# Nanobody design against a Campylobacter phosphopantetheinyl transferase

The target is a 4'-phosphopantetheinyl transferase superfamily protein from Campylobacter sp. RM12175.

Target sequence, possibly a single domain: MGVDLELIKNRNFDIHMEYCFSNHQIFRVENSDNKLIEFYKIWTLKEAQIKLLNLGFYAIEKVGDEDLMNYSDIIESGDMKFIYTAVTF

Starting nanobody, numbered sequentially along the chain: QVQLQESGGGLVQAGGSLRLSCAASGTTLSDNPMGWYRQAPGKQREWVAGIFPDDFATYADFVKGRFTISRDNAKNTVFLQMNSLKPEDTAVYYCNRLPRPRDPRPDPWGKGTQVTVSS

Co-folded model of the target and the binder:
Amino acid sequence: MGVDLELIKNRNFDIHMEYCFSNHQIFRVENSDNKLIEFYKIWTLKEAQIKLLNLGFYAIEKVGDEDLMNYSDIIESGDMKFIYTAVTF
Amino acid sequence: QVQLQESGGGLVQAGGSLRLSCAASGTTLSDNPMGWYRQAPGKQREWVAGIFPDDFATYADFVKGRFTISRDNAKNTVFLQMNSLKPEDTAVYYCNRLPRPRDPRPDPWGKGTQVTVSS
Repeated sequence: MGVDLELIKNRNFDIHMEYCFSNHQIFRVENSDNKLIEFYKIWTLKEAQIKLLNLGFYAIEKVGDEDLMNYSDIIESGDMKFIYTAVTF
Repeated sequence: QVQLQESGGGLVQAGGSLRLSCAASGTTLSDNPMGWYRQAPGKQREWVAGIFPDDFATYADFVKGRFTISRDNAKNTVFLQMNSLKPEDTAVYYCNRLPRPRDPRPDPWGKGTQVTVSS
């Protein structure tokens, strides 16, 4: 099982998408009702898949699709919000 | 012309710490996602950690929890704090920008800085 946990911060993520997202994934973020949450959902899915498949950073643009079983949840602790994503075969 | 200068390596006992520095000229690190890489003798250069202009950091799974990438934009410098060092971390360490999918060409590599971890 691959997992990733990230603190959700309000940020300009254009450069992250430029480096790490496919055009389809960029469209998903830009068309979402909550762009920040959609960005982090795709990002943590990529990181979880990288860990599950034992890939390097070079593969990050090529992963992050929902072809594998996956689960995401938002975890709140005080003023902080985290997103947790898990991926398995 | 981009020039990258790594420093801070040395000989350290297992369990020890080192802080690597990467000074850049001819480019602005605040505009570019940057990474640390390492190359052990007879092996390919491998990615270790990356940092984005907004200080968002990512790490290879083998160094998670032991290393911290950071930067100082005023000094145009990227750092790698390495703790709990293991003999397997012995390598020459390099910095460079993260590869773009559409233009993965690296900047000219620096000489690197040797890290040697004794048991």

Every structure here, and every gain, loss or tie in binding, is computed rather than measured.

## The loops facing target Ile15, His16 and Tyr19

The first round gives the binder alanine in place of Pro33, which rests on target Ile15 and Tyr19, and leucine in place of Arg102, which grazes target Glu18 and Glu61. Predicted binding is reduced, so the starting design remains the parent, the best so far on which changes are made. No reliable complex emerges. Proline's packing or arginine's charge near the glutamates may be missed.

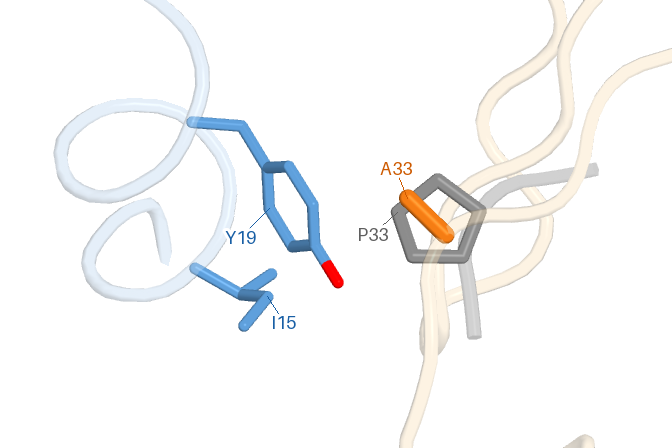
Alanine in place of Pro33 near target Ile15 and Tyr19, with the old side chain gray, the new one orange and target residues blue. The close-ups each come from a single predicted structure, whose polar contacts are dashed; only those that persist from model to model count as bonds in the text.

Next, serine goes in place of Asp54 and valine in place of Thr58, both in CDR2. The aspartate forms a salt bridge with target Arg11 and a hydrogen bond to His16; the threonine brushes target Trp43, Glu47 and Phe57. The pair is predicted to be harmful and is dropped. Its pose is uncertain, but serine cannot supply a salt bridge, nor valine a hydroxyl.

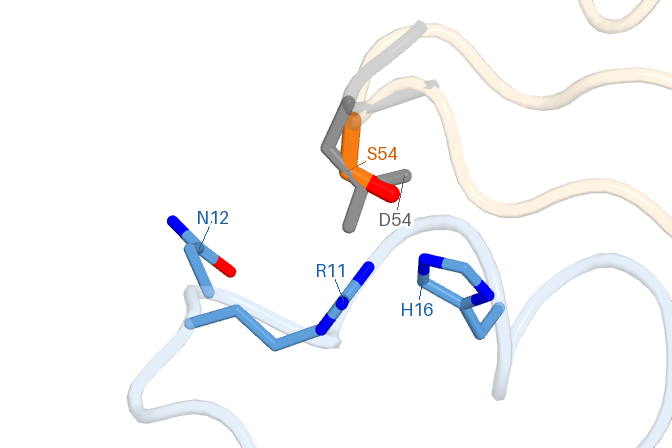
Serine in place of Asp54, laid onto the parent's pose near target Arg11 and His16.

Round three puts methionine in place of Phe56, which lies against target Glu6, Arg11, His16 and Trp43, and glutamate in place of Pro101, which contacts target Tyr19 and Glu61. Predicted binding is essentially unchanged, and the parent stays. Met56 trades target Glu6 for Phe39, while Glu101 sits near the like charge of target Glu61. A gain and a penalty may cancel, or both may be negligible.

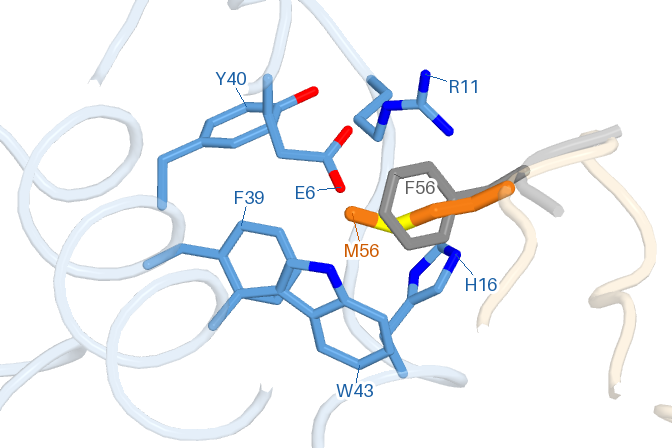
Methionine in place of Phe56 among target Arg11, His16, Phe39 and Trp43.

Phenylalanine in place of Pro53, which touches target Ile15, comes with asparagine in place of Asp54, the partner of target Arg11. This variant comes out behind in the prediction and is discarded, with no dependable pose. Asparagine keeps aspartate's size without its charge, again suggesting that the salt bridge matters, though the bulky phenylalanine could equally be responsible.

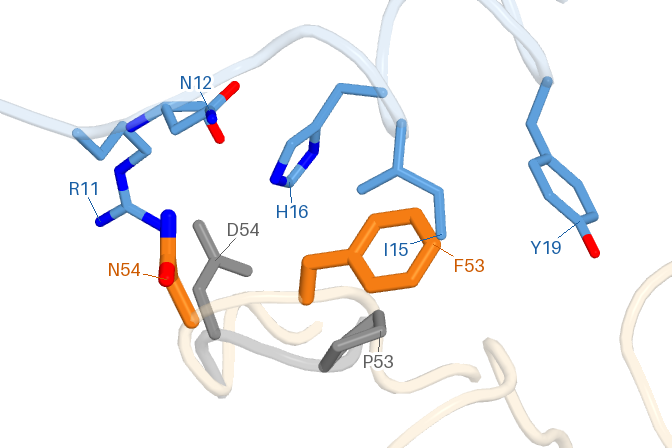
Phenylalanine in place of Pro53 and asparagine in place of Asp54, laid onto the parent's pose near target Arg11, Ile15 and His16.

The fifth round tries methionine in place of Asp31, at the edge of target Ile15, and asparagine in place of Phe56, against target His16 and Trp43. The combination is predicted to impair binding and is not kept. The binder cannot be placed reliably; a short polar amide is probably a poor substitute for a ring on this partly aromatic surface.

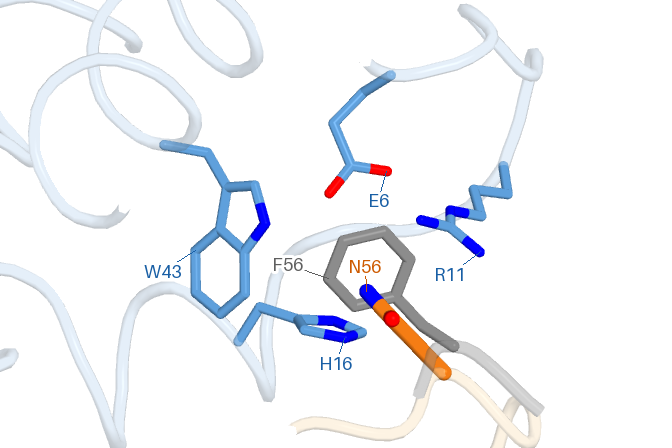
Asparagine in place of Phe56 near target Arg11, His16 and Trp43.

## CDR3 and its neighbours

Round six puts leucine in place of Pro99, which sits on target Phe57, and glutamate in place of Pro101, beside target Tyr19 and Glu61. Predicted binding is greatly improved, and this becomes the parent. Leu99 only skims target Phe57 and Tyr58, but Glu101 now lies against target Tyr58 and Lys62, with a backbone-to-backbone hydrogen bond to Tyr58. Binder Leu98 gains a backbone hydrogen bond to target Tyr19, while binder Arg100 loses its bond to that residue.

Glu101 brought no net gain alongside Met56, so its surroundings seem to matter. Removing both prolines probably lets CDR3 settle into a shape that was previously out of reach.

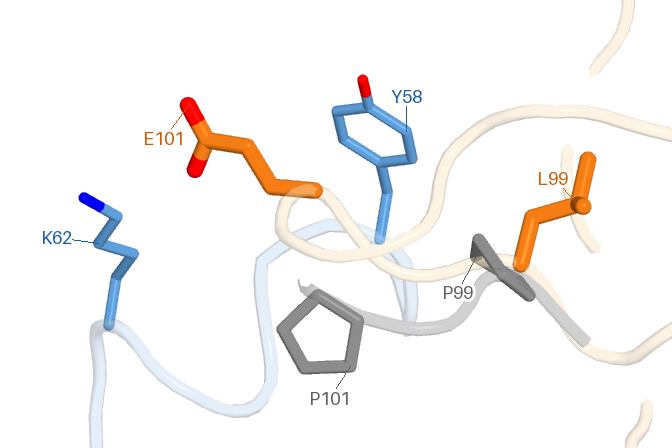
Glutamate in place of Pro101 and leucine in place of Pro99 near target Tyr58 and Lys62, with the old binder laid onto the new pose.

Now methionine goes in place of Phe56, which contacts target Arg11, His16 and Trp43, and threonine in place of Arg105, which has no steady partner. The pair is predicted to be beneficial, and both changes carry forward. Met56 keeps those neighbours and adds target Phe39, while Thr105 stays clear of the target. A flexible hydrophobic chain may fit this patch better than a rigid ring, although an indirect contribution from Thr105 is possible.

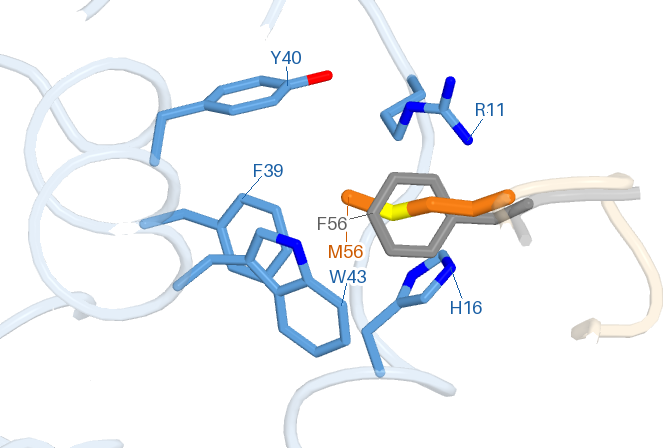
Methionine in place of Phe56 beside target Arg11, His16, Phe39 and Trp43.

The eighth round has serine in place of Arg100 and valine in place of Arg102. In this parent, Arg100 lies along target Tyr19 and hydrogen-bonds to its backbone; Arg102 bonds to the backbone of target Glu18 and forms a salt bridge with Glu61. The changes are predicted to be deleterious and are left behind. Ser100 touches target Phe57 and Val102 still meets Glu61, but those polar bonds vanish, and binder Glu101 is again near target Glu61. The arginines likely provide both reach and charge balance.

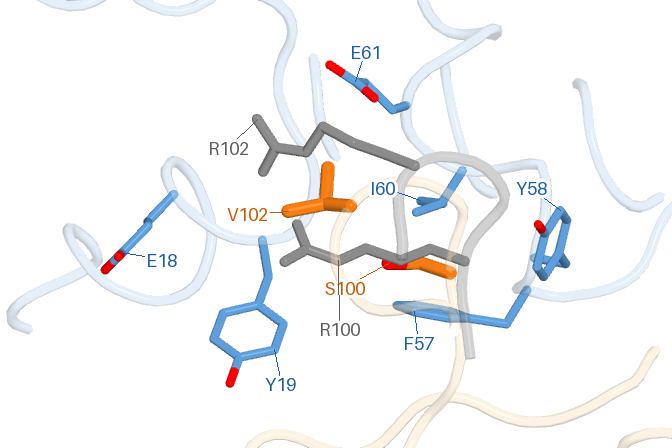
Serine in place of Arg100 and valine in place of Arg102 near target Glu18, Tyr19, Phe57 and Glu61.

Leucine in place of Pro33, on target Tyr19, is then paired with tyrosine in place of Glu101, whose backbone bonds to target Tyr58. Predicted binding is sharply reduced, and the parent stands. With no trustworthy pose, the cause is unclear. Tyrosine could in principle keep the backbone bond, so its bulk, the missing charge or an altered CDR1 are likelier explanations.

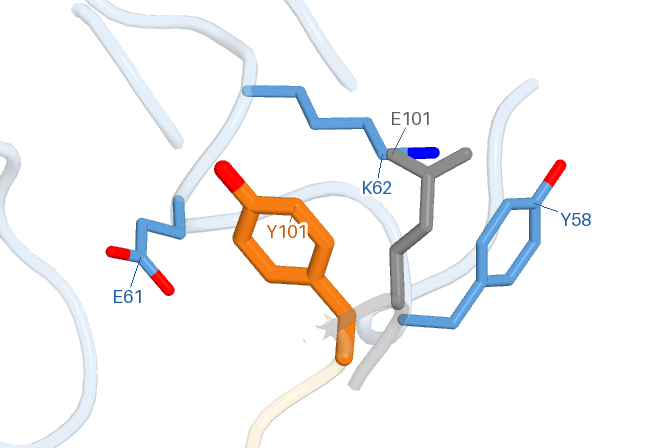
Tyrosine in place of Glu101 near target Tyr58, Glu61 and Lys62.

## Around the target's aromatic residues

Round ten uses serine in place of Phe52, which nestles among target His16, Tyr19, Cys20, Trp43 and Phe57, and leucine in place of Pro104, which leans on target Tyr58. The variant falls far behind in the prediction and is dropped. No convincing complex forms, plausibly because serine leaves a largely hydrophobic pocket empty.

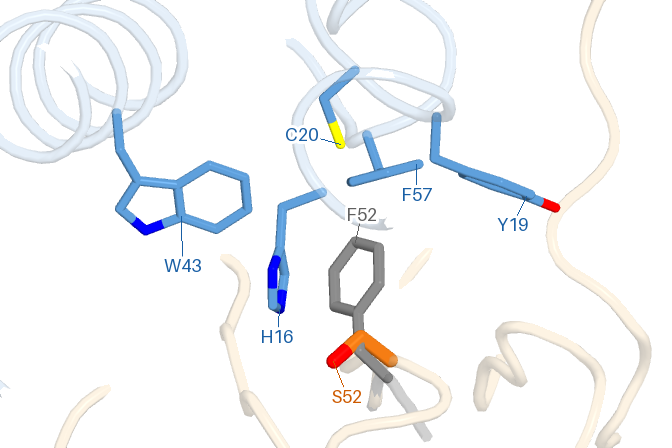
Serine in place of Phe52, laid onto the parent's pose among target His16, Tyr19, Cys20, Trp43 and Phe57.

Next come isoleucine in place of Leu99, lightly touching target Phe57 and Tyr58, and proline in place of Glu101, bonded to target Tyr58. These are predicted to be very harmful and are not retained. Ile99 grazes target Phe57, and Pro101 shifts to target Glu61. The bond to Tyr58 disappears, as do the hydrogen bonds from binder Leu98 and Arg100 to target Tyr19. A new salt bridge from Arg100 to target Glu18 apparently cannot compensate. Proline lacks a backbone NH and isoleucine branches near the backbone, so either could disturb the loop.

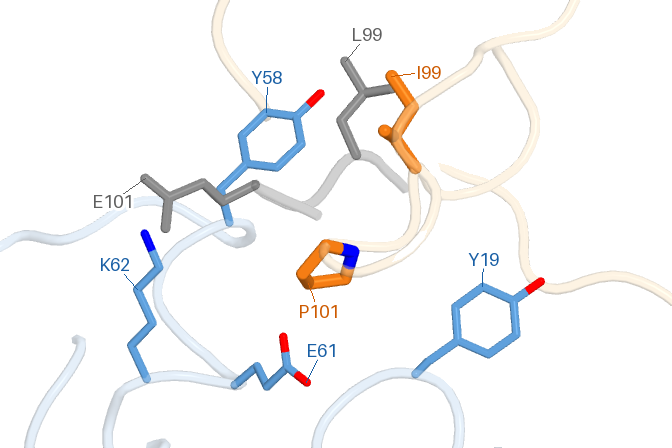
Proline in place of Glu101 and isoleucine in place of Leu99 near target Tyr19, Tyr58, Glu61 and Lys62.

The twelfth round puts leucine in place of Met56, beside target Phe39 and Trp43, and glycine in place of Leu98, which contacts target Phe57 and bonds to Tyr19. Together they are predicted to impair binding severely, so neither stays. The pose is unresolved. Glycine removes packing and may loosen CDR3, while branched leucine may not fit where methionine does.

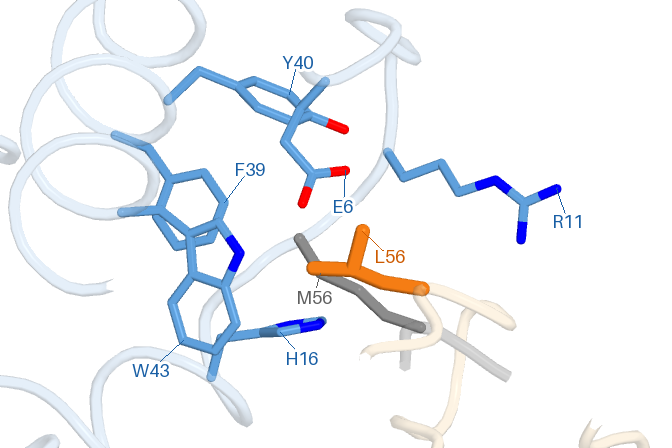
Leucine in place of Met56 near target Arg11, His16, Phe39 and Trp43.

Valine in place of Pro33, against target Tyr19, accompanies tyrosine in place of Asp54, which bonds to target Arg11 and His16. The parent remains well ahead in the prediction, and the variant has no settled pose. Like serine and asparagine, tyrosine lacks the charge that probably holds Arg11, though Val33 may share the blame.

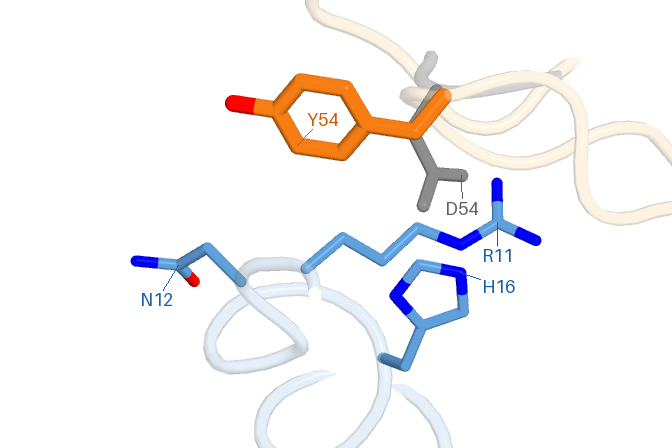
Tyrosine in place of Asp54 near target Arg11 and His16.

Round fourteen brings aspartate in place of Phe52, in the pocket by target Trp43, and glutamate in place of Leu98, on target Phe57. Predicted binding is much reduced, and both are discarded. No credible pose is found, probably because burying carboxylates against aromatic rings costs hydration with little in return.

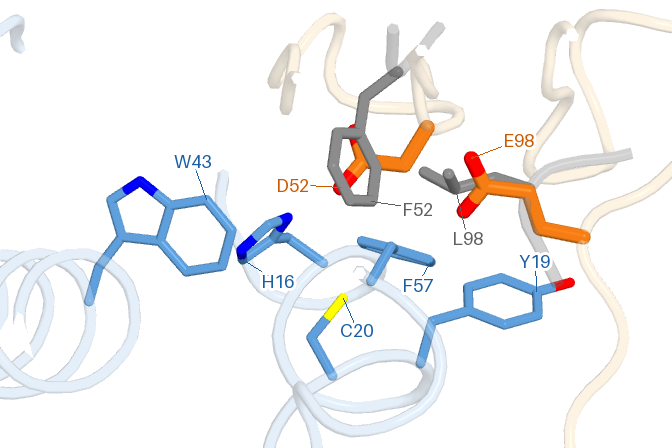
Aspartate in place of Phe52 and glutamate in place of Leu98 near target Tyr19, Trp43 and Phe57.

## The flanks of CDR2 and CDR3

Glutamate goes in place of Pro104, which rests on target Tyr58, and glycine in place of Asp107, which has no lasting target contact. The pair is predicted to be helpful and gives a new parent. Neither new residue steadily touches the target, though binder Arg100 now reaches target Glu61. The contacts hardly explain the gain; the loop may simply relax.

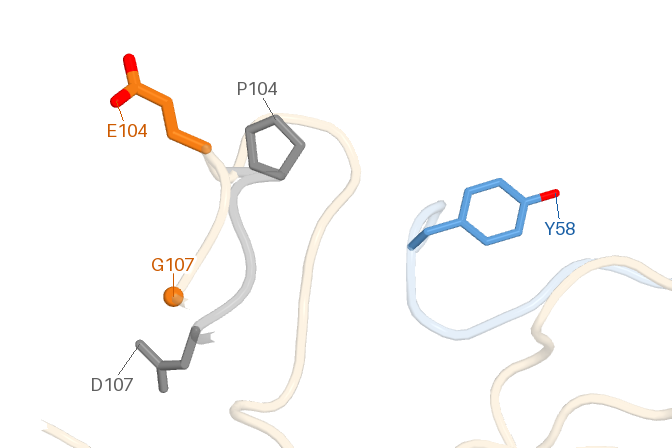
Glutamate in place of Pro104 and glycine in place of Asp107, with target Tyr58.

Round sixteen tries threonine in place of Ala57, which has no steady partner, and proline in place of Leu99, on the fringe of target Phe57 and Tyr58. This is predicted to be strongly deleterious, and the parent is kept. The pose is unreliable, but the result fits the idea that proline here restricts CDR3, without clearing Thr57.

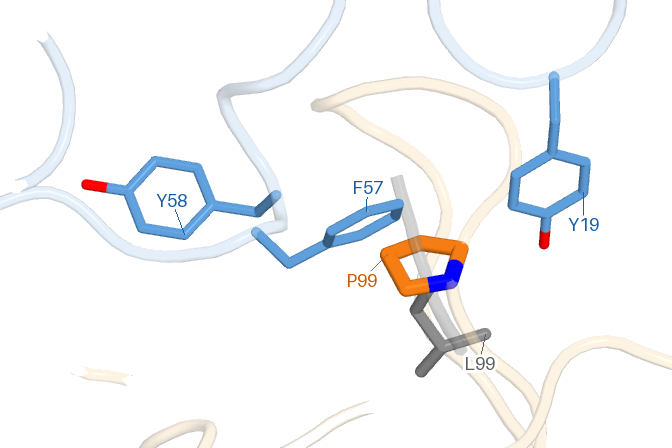
Proline in place of Leu99, laid onto the parent's pose near target Tyr19, Phe57 and Tyr58.

## What this target wants

The best design is that of round fifteen, carrying Met56, Leu99, Glu101, Glu104, Thr105 and Gly107. It comes out far ahead of the start in the prediction, with a confidently modelled interface.

Final nanobody: QVQLQESGGGLVQAGGSLRLSCAASGTTLSDNPMGWYRQAPGKQREWVAGIFPDDMATYADFVKGRFTISRDNAKNTVFLQMNSLKPEDTAVYYCNRLLRERDETPGPWGKGTQVTVSS

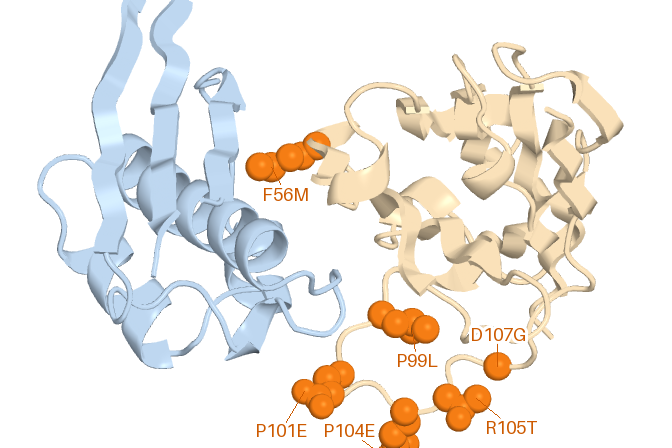
The whole final complex, with the target pale blue, the binder pale orange and side chains that differ from the start as orange spheres.

Because changes came in pairs, individual preferences are inferences. The predictions favor a hydrophobic centre on the binder: Phe52 in the pocket lined by target Tyr19 and Trp43, Met56 reaching target Phe39, Trp47 and Leu98 on target Phe57, and Pro33 on target Tyr19.

Around that centre they favor complementary charge: binder Asp54 for target Arg11, binder Arg100 and Arg102 near target Tyr19 and Glu61, and binder Glu101, which in the final model forms a salt bridge with target Lys62. CDR3 also appears to need a backbone that can bond to target Tyr58, as it does with Leu99 and Glu101.

The predictions argue against proline at binder positions 99 and 101, small or polar residues at 52, 56 and 98, and removing the charge at 54 or the pair of arginines at 100 and 102.